The starting design is a 114-residue nanobody that lies against a largely helical surface of its target, a glyoxalase from a Flavobacteriia bacterium (possibly a single domain of it). Every structure and binding change described here is a computational prediction, and none has been measured.

Target sequence: MRKEDKLLGLREEILTKKSEQTPIEQFQNSTIRPILKYQHSILIVFFSSNVHVQYIVSANFSSLKKQNQLKLFVSKQLAFRAQLLGIVTGLFTDAEFEFYLSEKVNLDKRIANMILERFYSTLV

Starting nanobody: QVQLQESGGGLVQAGGSLRLSCAASGSISSDAVMGWYRQAPGKQREFVAISYRSLTVYAGSVKGRFTISRDNAKNTVYLQMNSLEPEDTAVYYCNVLSEEGGYWGQGTQVTVSA

A model of the two together, with the target as the first chain:
């Protein structure tokens, strides 16, 4: 079985409204979201194992303040951010990775924000 | 609101074993993250073990010696601690993360004598 077939076989298709999407939005919905769903447990545990994330989530803060503090943490902690991105980008096919590199600055931001949103909706 | 109560701590000689339990006062989602942390005197609270869905993970210092398990029907998480070392001495805290936020227990003291 080819590498591409193995990678695509891990994912569930997520139904989206595709007719009004930019190329980046199409990539987000057809590639990133299915990978996030597949990697969900690893992402949650990776966040949860970090003591500073635990201090933020367990603090007597509003949900909004927790979210803002988590976003700030991910933006400032470059090694942690790179590891989060790698959990997703490591599952791209060669073609998907080519597209990712062509739009890297924008897609890094989107992937990081989508990971954060997934964590918020699950635990915050 | 969830309240957590740890039990099973105590004094044990190096090489010994203890089993910690953490009972929740209410129903906990099967999708909650449940785990154990510890805090030694003068140190920051640190990760020990986490259970989430089919995934269990351990801090490197305890892997192979400690085992986390959970019983969702009893709303309880366990930590089996084998081959204890003096460096394992700490207050052990149960932790639950759910969509409602994070909850900590009051802690149970584990002391490992040489």
């Amino acid at each position: 079985m080819r590498k591409e077939d193995k990678l695509l076989g891990l994912r569930e298709e997520i139904l989206t409204k595709k007719s009004e999407q930019t190329p980046i939005e199409q990539f987000q919905n057809s590639t990133i979201r299915p990978i996030l769903k597949y990697q969900h447990s690893i992402l949650i545990v990776f966040f949860s194992s970090n003591v500073h994330v635990q201090y933020i989530v367990s603090a007597n803060f509003s949900s909004l303040k927790k979210q803002n503090q988590l976003k700030l943490f991910v933006s400032k902690q470059l090694a942690f951010r790179a590891q989060l991105l790698g959990i997703v980008t490591g599952l791209f096919t060669d073609a998907e990775f080519e597209f990712y590199l062509s739009e890297k600055v924008n897609l890094d931001k989107r992937i990081a924000n989508m990971i954060l949103e997934r964590f918020y909706s699950t635990l915050v | 609101q969830v309240q957590l109560q740890e039990s099973g701590g105590g004094l044990v000689q190096a090489g010994g074993s203890l089993r910690l339990s953490c009972a929740a006062s209410g129903s906990i989602s099967s999708d909650a993250v449940m785990g154990w942390y510890r805090q030694a005197p003068g140190k920051q609270r640190e990760f020990v073990a986490i259970s989430y869905r089919s995934l269990t993970v351990y801090a490197g210092s305890v892997k192979g010696r400690f085992t986390i398990s959970r019983d969702n029907a009893k709303n309880t998480v366990y930590l089996q601690m084998n081959s204890l070392e003096p460096e394992d001495t700490a207050v052990y805290y149960c932790n639950v993360l759910s969509e409602e936020g994070g909850y900590w227990g009051q802690g149970t003291q584990v002391t490992v004598s040489a």

Residues are numbered sequentially along each chain, without an antibody numbering scheme. The nanobody's CDR2 loop sets Ile50, Tyr52, Leu55 and Val57 against the target helix running from His40 to Ser49, where all four touch Val45. From the framework, Phe47 rests on target Ser49, while Tyr37 and Trp104 meet target Gln54. Val33 of CDR1 and Leu97 of CDR3 share target Leu123, and the backbone of binder Glu99 hydrogen-bonds to that of target Thr122.

Under p.Tyr52His/p.Ser98Gln, the first trial, predicted affinity goes down sharply. Binder Tyr52 normally hydrogen-bonds to target His40 and covers Ser41, Ile44 and Val45, whereas Ser98 only grazes the target's C-terminus. A smaller, more polar histidine may cover the helix poorly, but the variant has no reliable pose, and neither mutation can be singled out.

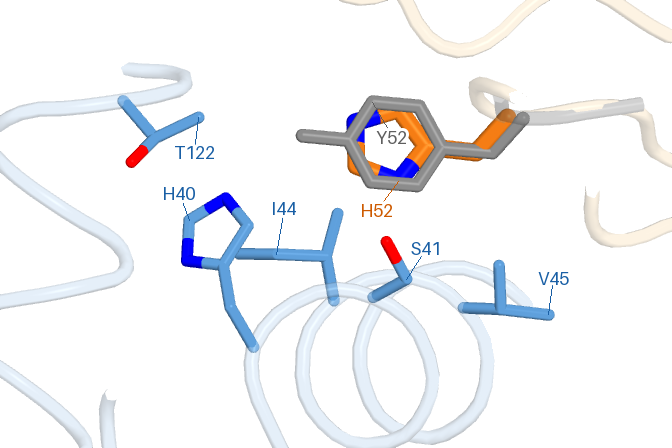
The p.Tyr52His site beside target His40, Ser41, Ile44 and Val45, with the old side chain gray, the new one orange and target residues blue. These views use one predicted model apiece and draw its polar contacts as dashes; a bond that most other predictions lack is treated as absent in the text.

For the p.Gly101Asn variant, predicted affinity falls steeply relative to the current lead, still the starting design. Binder Gly101 scarcely meets target Leu123, so its contacts do not explain why the variant cannot be placed with confidence. Glycine may allow a CDR3 conformation that other residues resist.

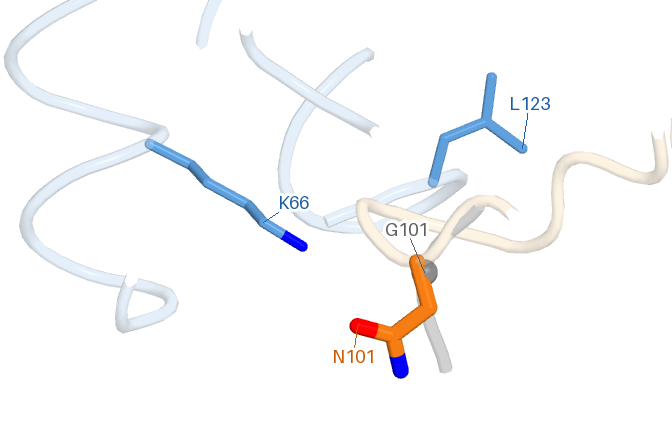
The p.Gly101Asn variant laid onto the earlier pose, near target Lys66 and Leu123.

The likely effect of p.Tyr52Leu/p.Leu97Met is that binding gets much weaker. Leucine lacks the ring and hydroxyl that binder Tyr52 offers target His40, and a more flexible methionine replaces the leucine seated on target Ser48, Gln54 and Leu123. No dependable pose emerges, and either change could be responsible.

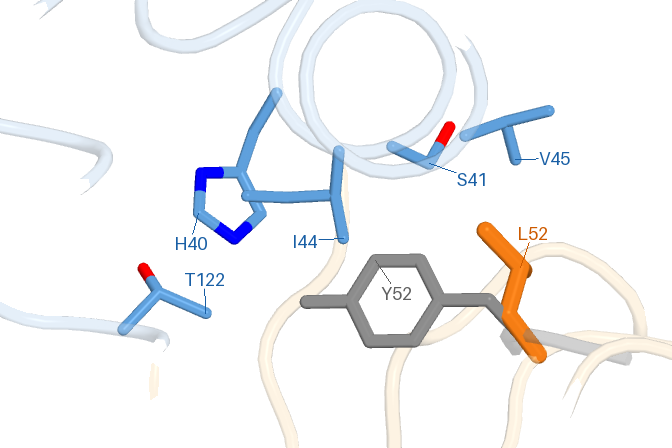
The p.Tyr52Leu site with target His40, Ser41, Ile44 and Val45.

The p.Leu55Lys/p.Gly101Pro variant's modelled affinity decreases greatly. Lysine brings a charge to where binder Leu55 lies on the nonpolar target residues Ile42 and Val45, and proline restricts the CDR3 backbone. Both are plausible costs, though the variant's placement is too uncertain to examine.

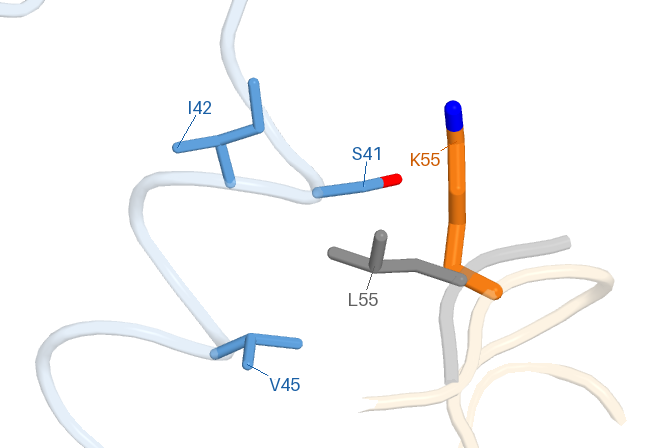
The p.Leu55Lys site, laid onto the earlier pose, with target Ser41, Ile42 and Val45.

Under p.Tyr52Leu/p.Gly102Ile, computed affinity goes far down. The binder again gives up its tyrosine, and a bulky side chain replaces a glycine that skims target Val57 and Ser58. Lost helix contact or a crowded loop might account for the lack of a trustworthy pose.

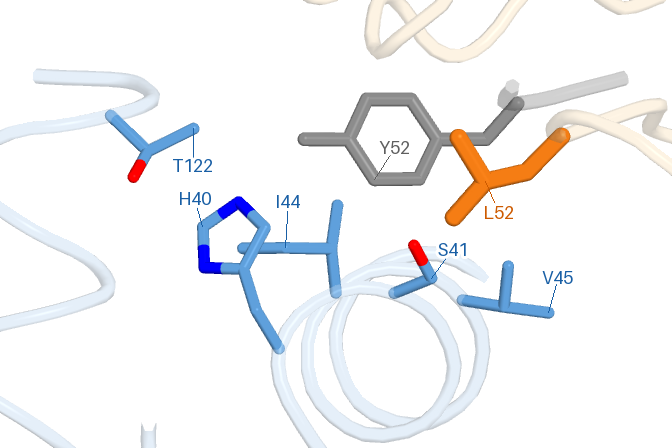
The p.Tyr52Leu site among target His40, Ser41, Ile44, Val45 and Thr122.

For the p.Ile28Val/p.Leu55Met variant, predicted affinity rises, and it becomes the current lead. Binder Met55 keeps leucine's contacts with target Ile42 and Val45 and also reaches Ser41, although the backbone bond between binder Glu99 and target Thr122 is lost. Binder residue 28 makes no lasting contact in either form. Methionine's longer, pliable chain is thus the likelier contributor, but the trial does not isolate it.

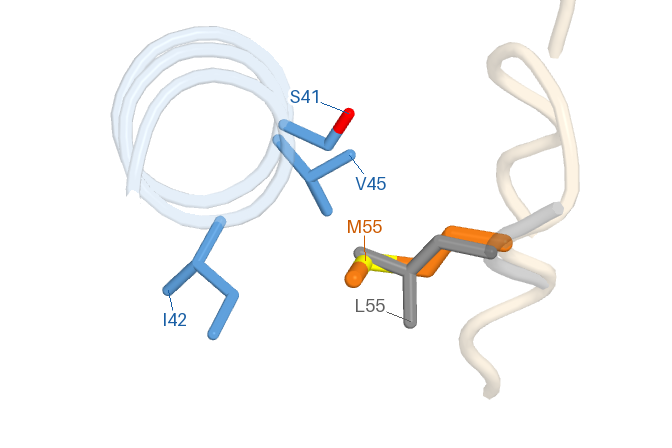
The p.Leu55Met site with target Ser41, Ile42 and Val45.

The expected effect of p.Leu97Ile is that binding gets weaker. Both side chains touch target Ser48, Gln54, Val57 and Leu123, so the contacts alone give no reason. Isoleucine branches closer to the backbone and may fit the same space less comfortably.

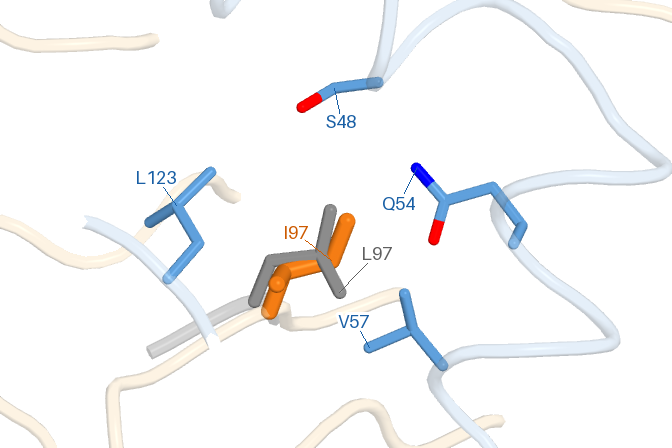
The p.Leu97Ile site with target Ser48, Gln54, Val57 and Leu123.

The p.Tyr52Trp/p.Glu99Asp variant's predicted affinity decreases sharply. Tryptophan is aromatic but larger than tyrosine, with no hydroxyl to offer target His40, while aspartate shortens a side chain that only brushes the target's C-terminus. Aromatic character alone may not suffice at binder position 52, a tentative inference given two mutations and no credible pose.

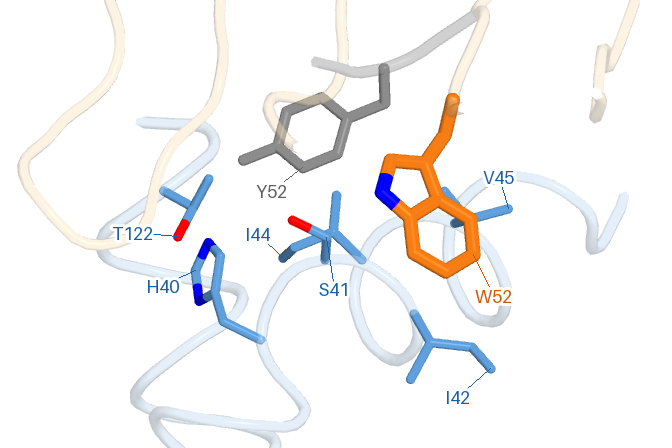
The p.Tyr52Trp site with target His40, Ser41, Ile42, Ile44 and Val45.

Under p.Met55Ile/p.Ser98Thr, modelled affinity goes down steeply. Both mutations add a branch next to the backbone, one against target Ser41, Ile42 and Val45, the other near Thr122 to Val124. The complex cannot be modelled with confidence, and their separate effects are unresolved.

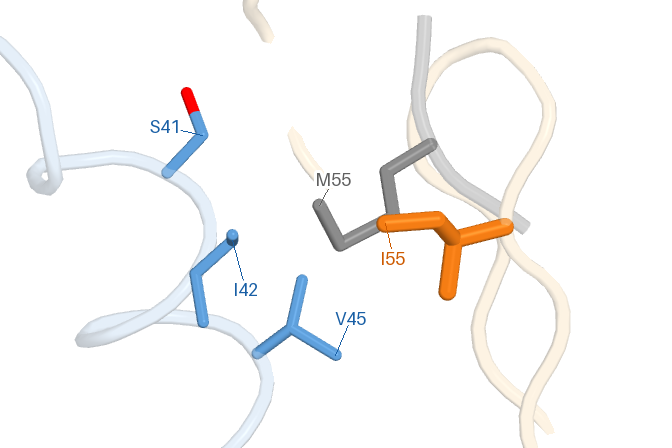
The p.Met55Ile site with target Ser41, Ile42 and Val45.

For the p.Glu99Thr variant, computed affinity rises, and the mutation joins the current lead. Threonine, like glutamate, makes only glancing contact with target Thr122, Leu123 and Val124, so no new interaction explains the gain. Removing a negative charge near the end of the target chain may help, as may a change in the loop's preferred shape.

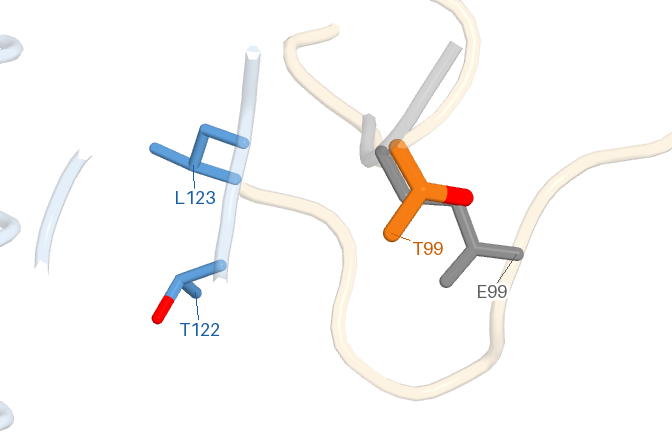
The p.Glu99Thr site with target Thr122 and Leu123.

The predicted effect of p.Ile50Glu is that binding gets much weaker. Binder Ile50 lies across target Val45, Ser48 and Ser49, whereas glutamate hydrogen-bonds to Ser48 and keeps Ser49 but leaves Val45. Binder Val33 also shifts from target Leu123 to Ser48, and Tyr52 stops packing against target His40. The new hydrogen bond probably cannot repay the cost of burying a charge and losing nonpolar contact.

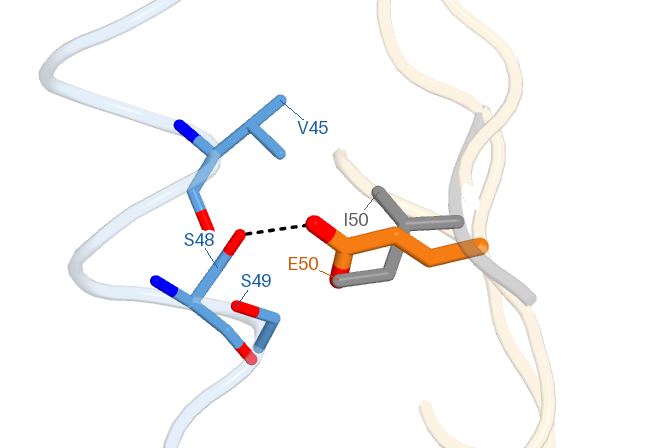
The p.Ile50Glu site with target Val45, Ser48 and Ser49.

The p.Asn95Asp/p.Gly101Asn variant's modelled affinity decreases. Binder Asp95 keeps the hydrogen bond to target Gln54 and adds one to Ser58, while binder Asn101, Ser98 and Thr99 gain bonds to target Asn60, Val124 and Lys66, respectively. In exchange, binder Val33 leaves target Leu123, Leu97 leaves Gln54, and Gly102 loses its backbone bond with target Val57. The added polar contacts, which must compete with water, appear to be worth less than what they displace.

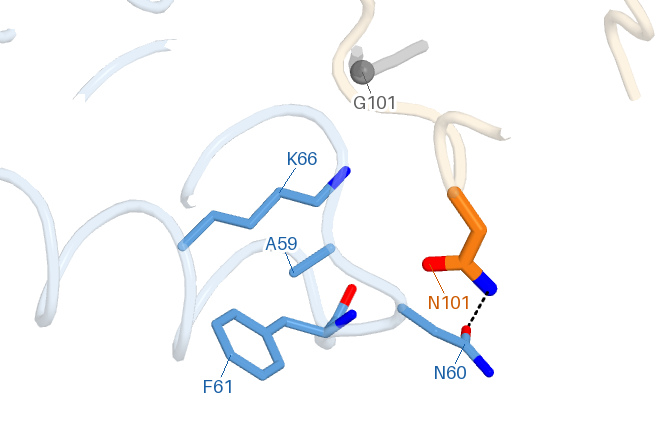
The p.Gly101Asn site with target Ala59, Asn60, Phe61 and Lys66, the old binder laid onto the new pose.

Under p.Ala32Asp/p.Leu97Phe, predicted affinity goes down sharply. The nanobody adopts a different pose, in which Phe97 meets target Thr122 and Leu123 but loses leucine's contacts with Ser48, Gln54 and Val57. Binder residue 32, previously without steady contact, now grazes target Ser41. The ring may be too large for leucine's place, though the added charge could also contribute.

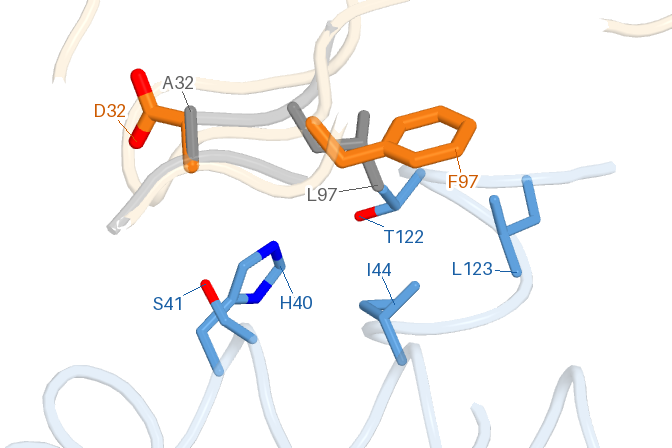
The p.Ala32Asp/p.Leu97Phe sites with target His40, Ser41, Ile44, Thr122 and Leu123, the old binder laid onto the new pose.

For p.Met55Ile alone, computed affinity falls relative to the current lead. Isoleucine still touches target Ser41, Ile42 and Val45, but across the interface the backbone bond between binder Gly102 and target Val57 disappears. The stiffer, branched side chain may subtly alter how the whole nanobody sits.

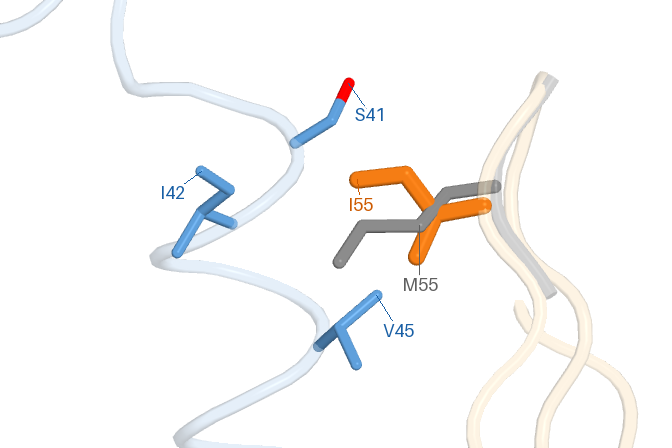
The p.Met55Ile site facing target Ser41, Ile42 and Val45.

The expected effect of p.Val57Ala/p.Glu100Gly is that binding gets stronger, and both mutations pass into the current lead. Binder Glu100 has no stable contact, whereas the Gly100 backbone hydrogen-bonds to target Lys66 and to the backbone of Leu123. Meanwhile binder Ala57 largely withdraws from target Val45, and Leu97 leaves target Ser48. Glycine's flexibility plausibly lets CDR3 settle closer, although neither mutation is tested alone.

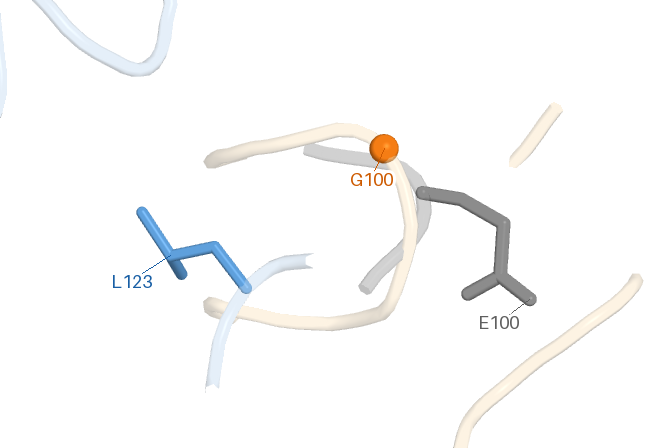
The p.Glu100Gly site with target Leu123.

The p.Met55Tyr/p.Thr99Tyr variant's predicted affinity decreases greatly. In the current lead, Met55 lies on target Ile42 and Val45, while Tyr55 meets Ser41 and Ile42 but misses Val45. Binder Tyr99 only skims target Ser121 to Val124, and Gly100 loses its bond to target Lys66. Either ring may be too bulky for its position.

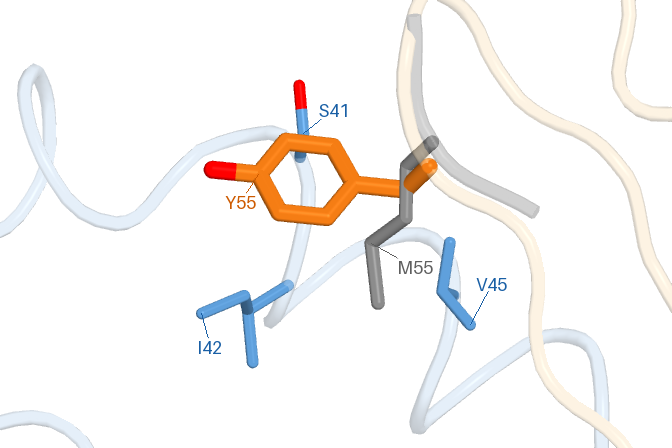
The p.Met55Tyr site with target Ser41, Ile42 and Val45.

The best design overall carries p.Ile28Val/p.Leu55Met/p.Val57Ala/p.Glu99Thr/p.Glu100Gly. It is predicted to bind far better than the starting nanobody, with moderate confidence in the modelled interface.

Final nanobody: QVQLQESGGGLVQAGGSLRLSCAASGSVSSDAVMGWYRQAPGKQREFVAISYRSMTAYAGSVKGRFTISRDNAKNTVYLQMNSLEPEDTAVYYCNVLSTGGGYWGQGTQVTVSA

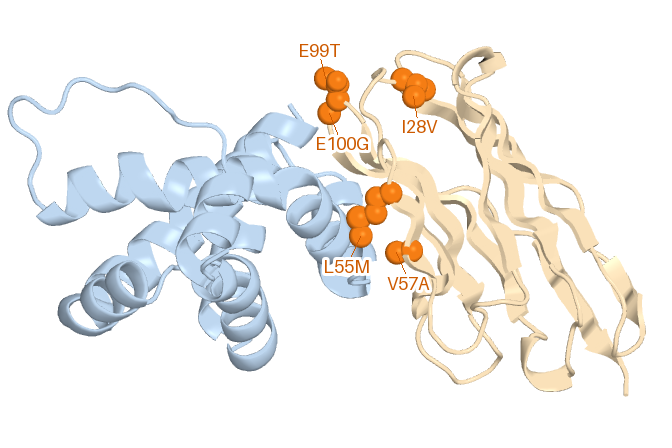
The whole final complex, with the target pale blue, the binder pale orange and the side chains that differ from the start as orange spheres.

The predictions favor a binder that covers the target helix around Val45 with uncharged, closely fitting side chains: isoleucine at position 50, flexible methionine at 55, and tyrosine at 52, which also hydrogen-bonds to target His40. Every replacement of Tyr52 fares badly, though always alongside another mutation. At position 97 they favor leucine, which ends up against target Gln54, Val57, Phe119 and Leu123. Binder Tyr37, Asn95 and Trp104 surround target Gln54, and Phe47 rests on target Ser49, although the three framework aromatics are never varied.

In CDR3, the predictions favor threonine at 99 and glycines from 100 to 102, where the binder's backbone hydrogen-bonds to target Val57, Ser58, Lys66 and Leu123. They disfavor charge against the Val45 patch, isoleucine at 55 or 97, and extra hydrogen bonds gained at the expense of packing. Less certainly, since the evidence comes from paired mutations, they also disfavor aromatic rings at 55 and 97.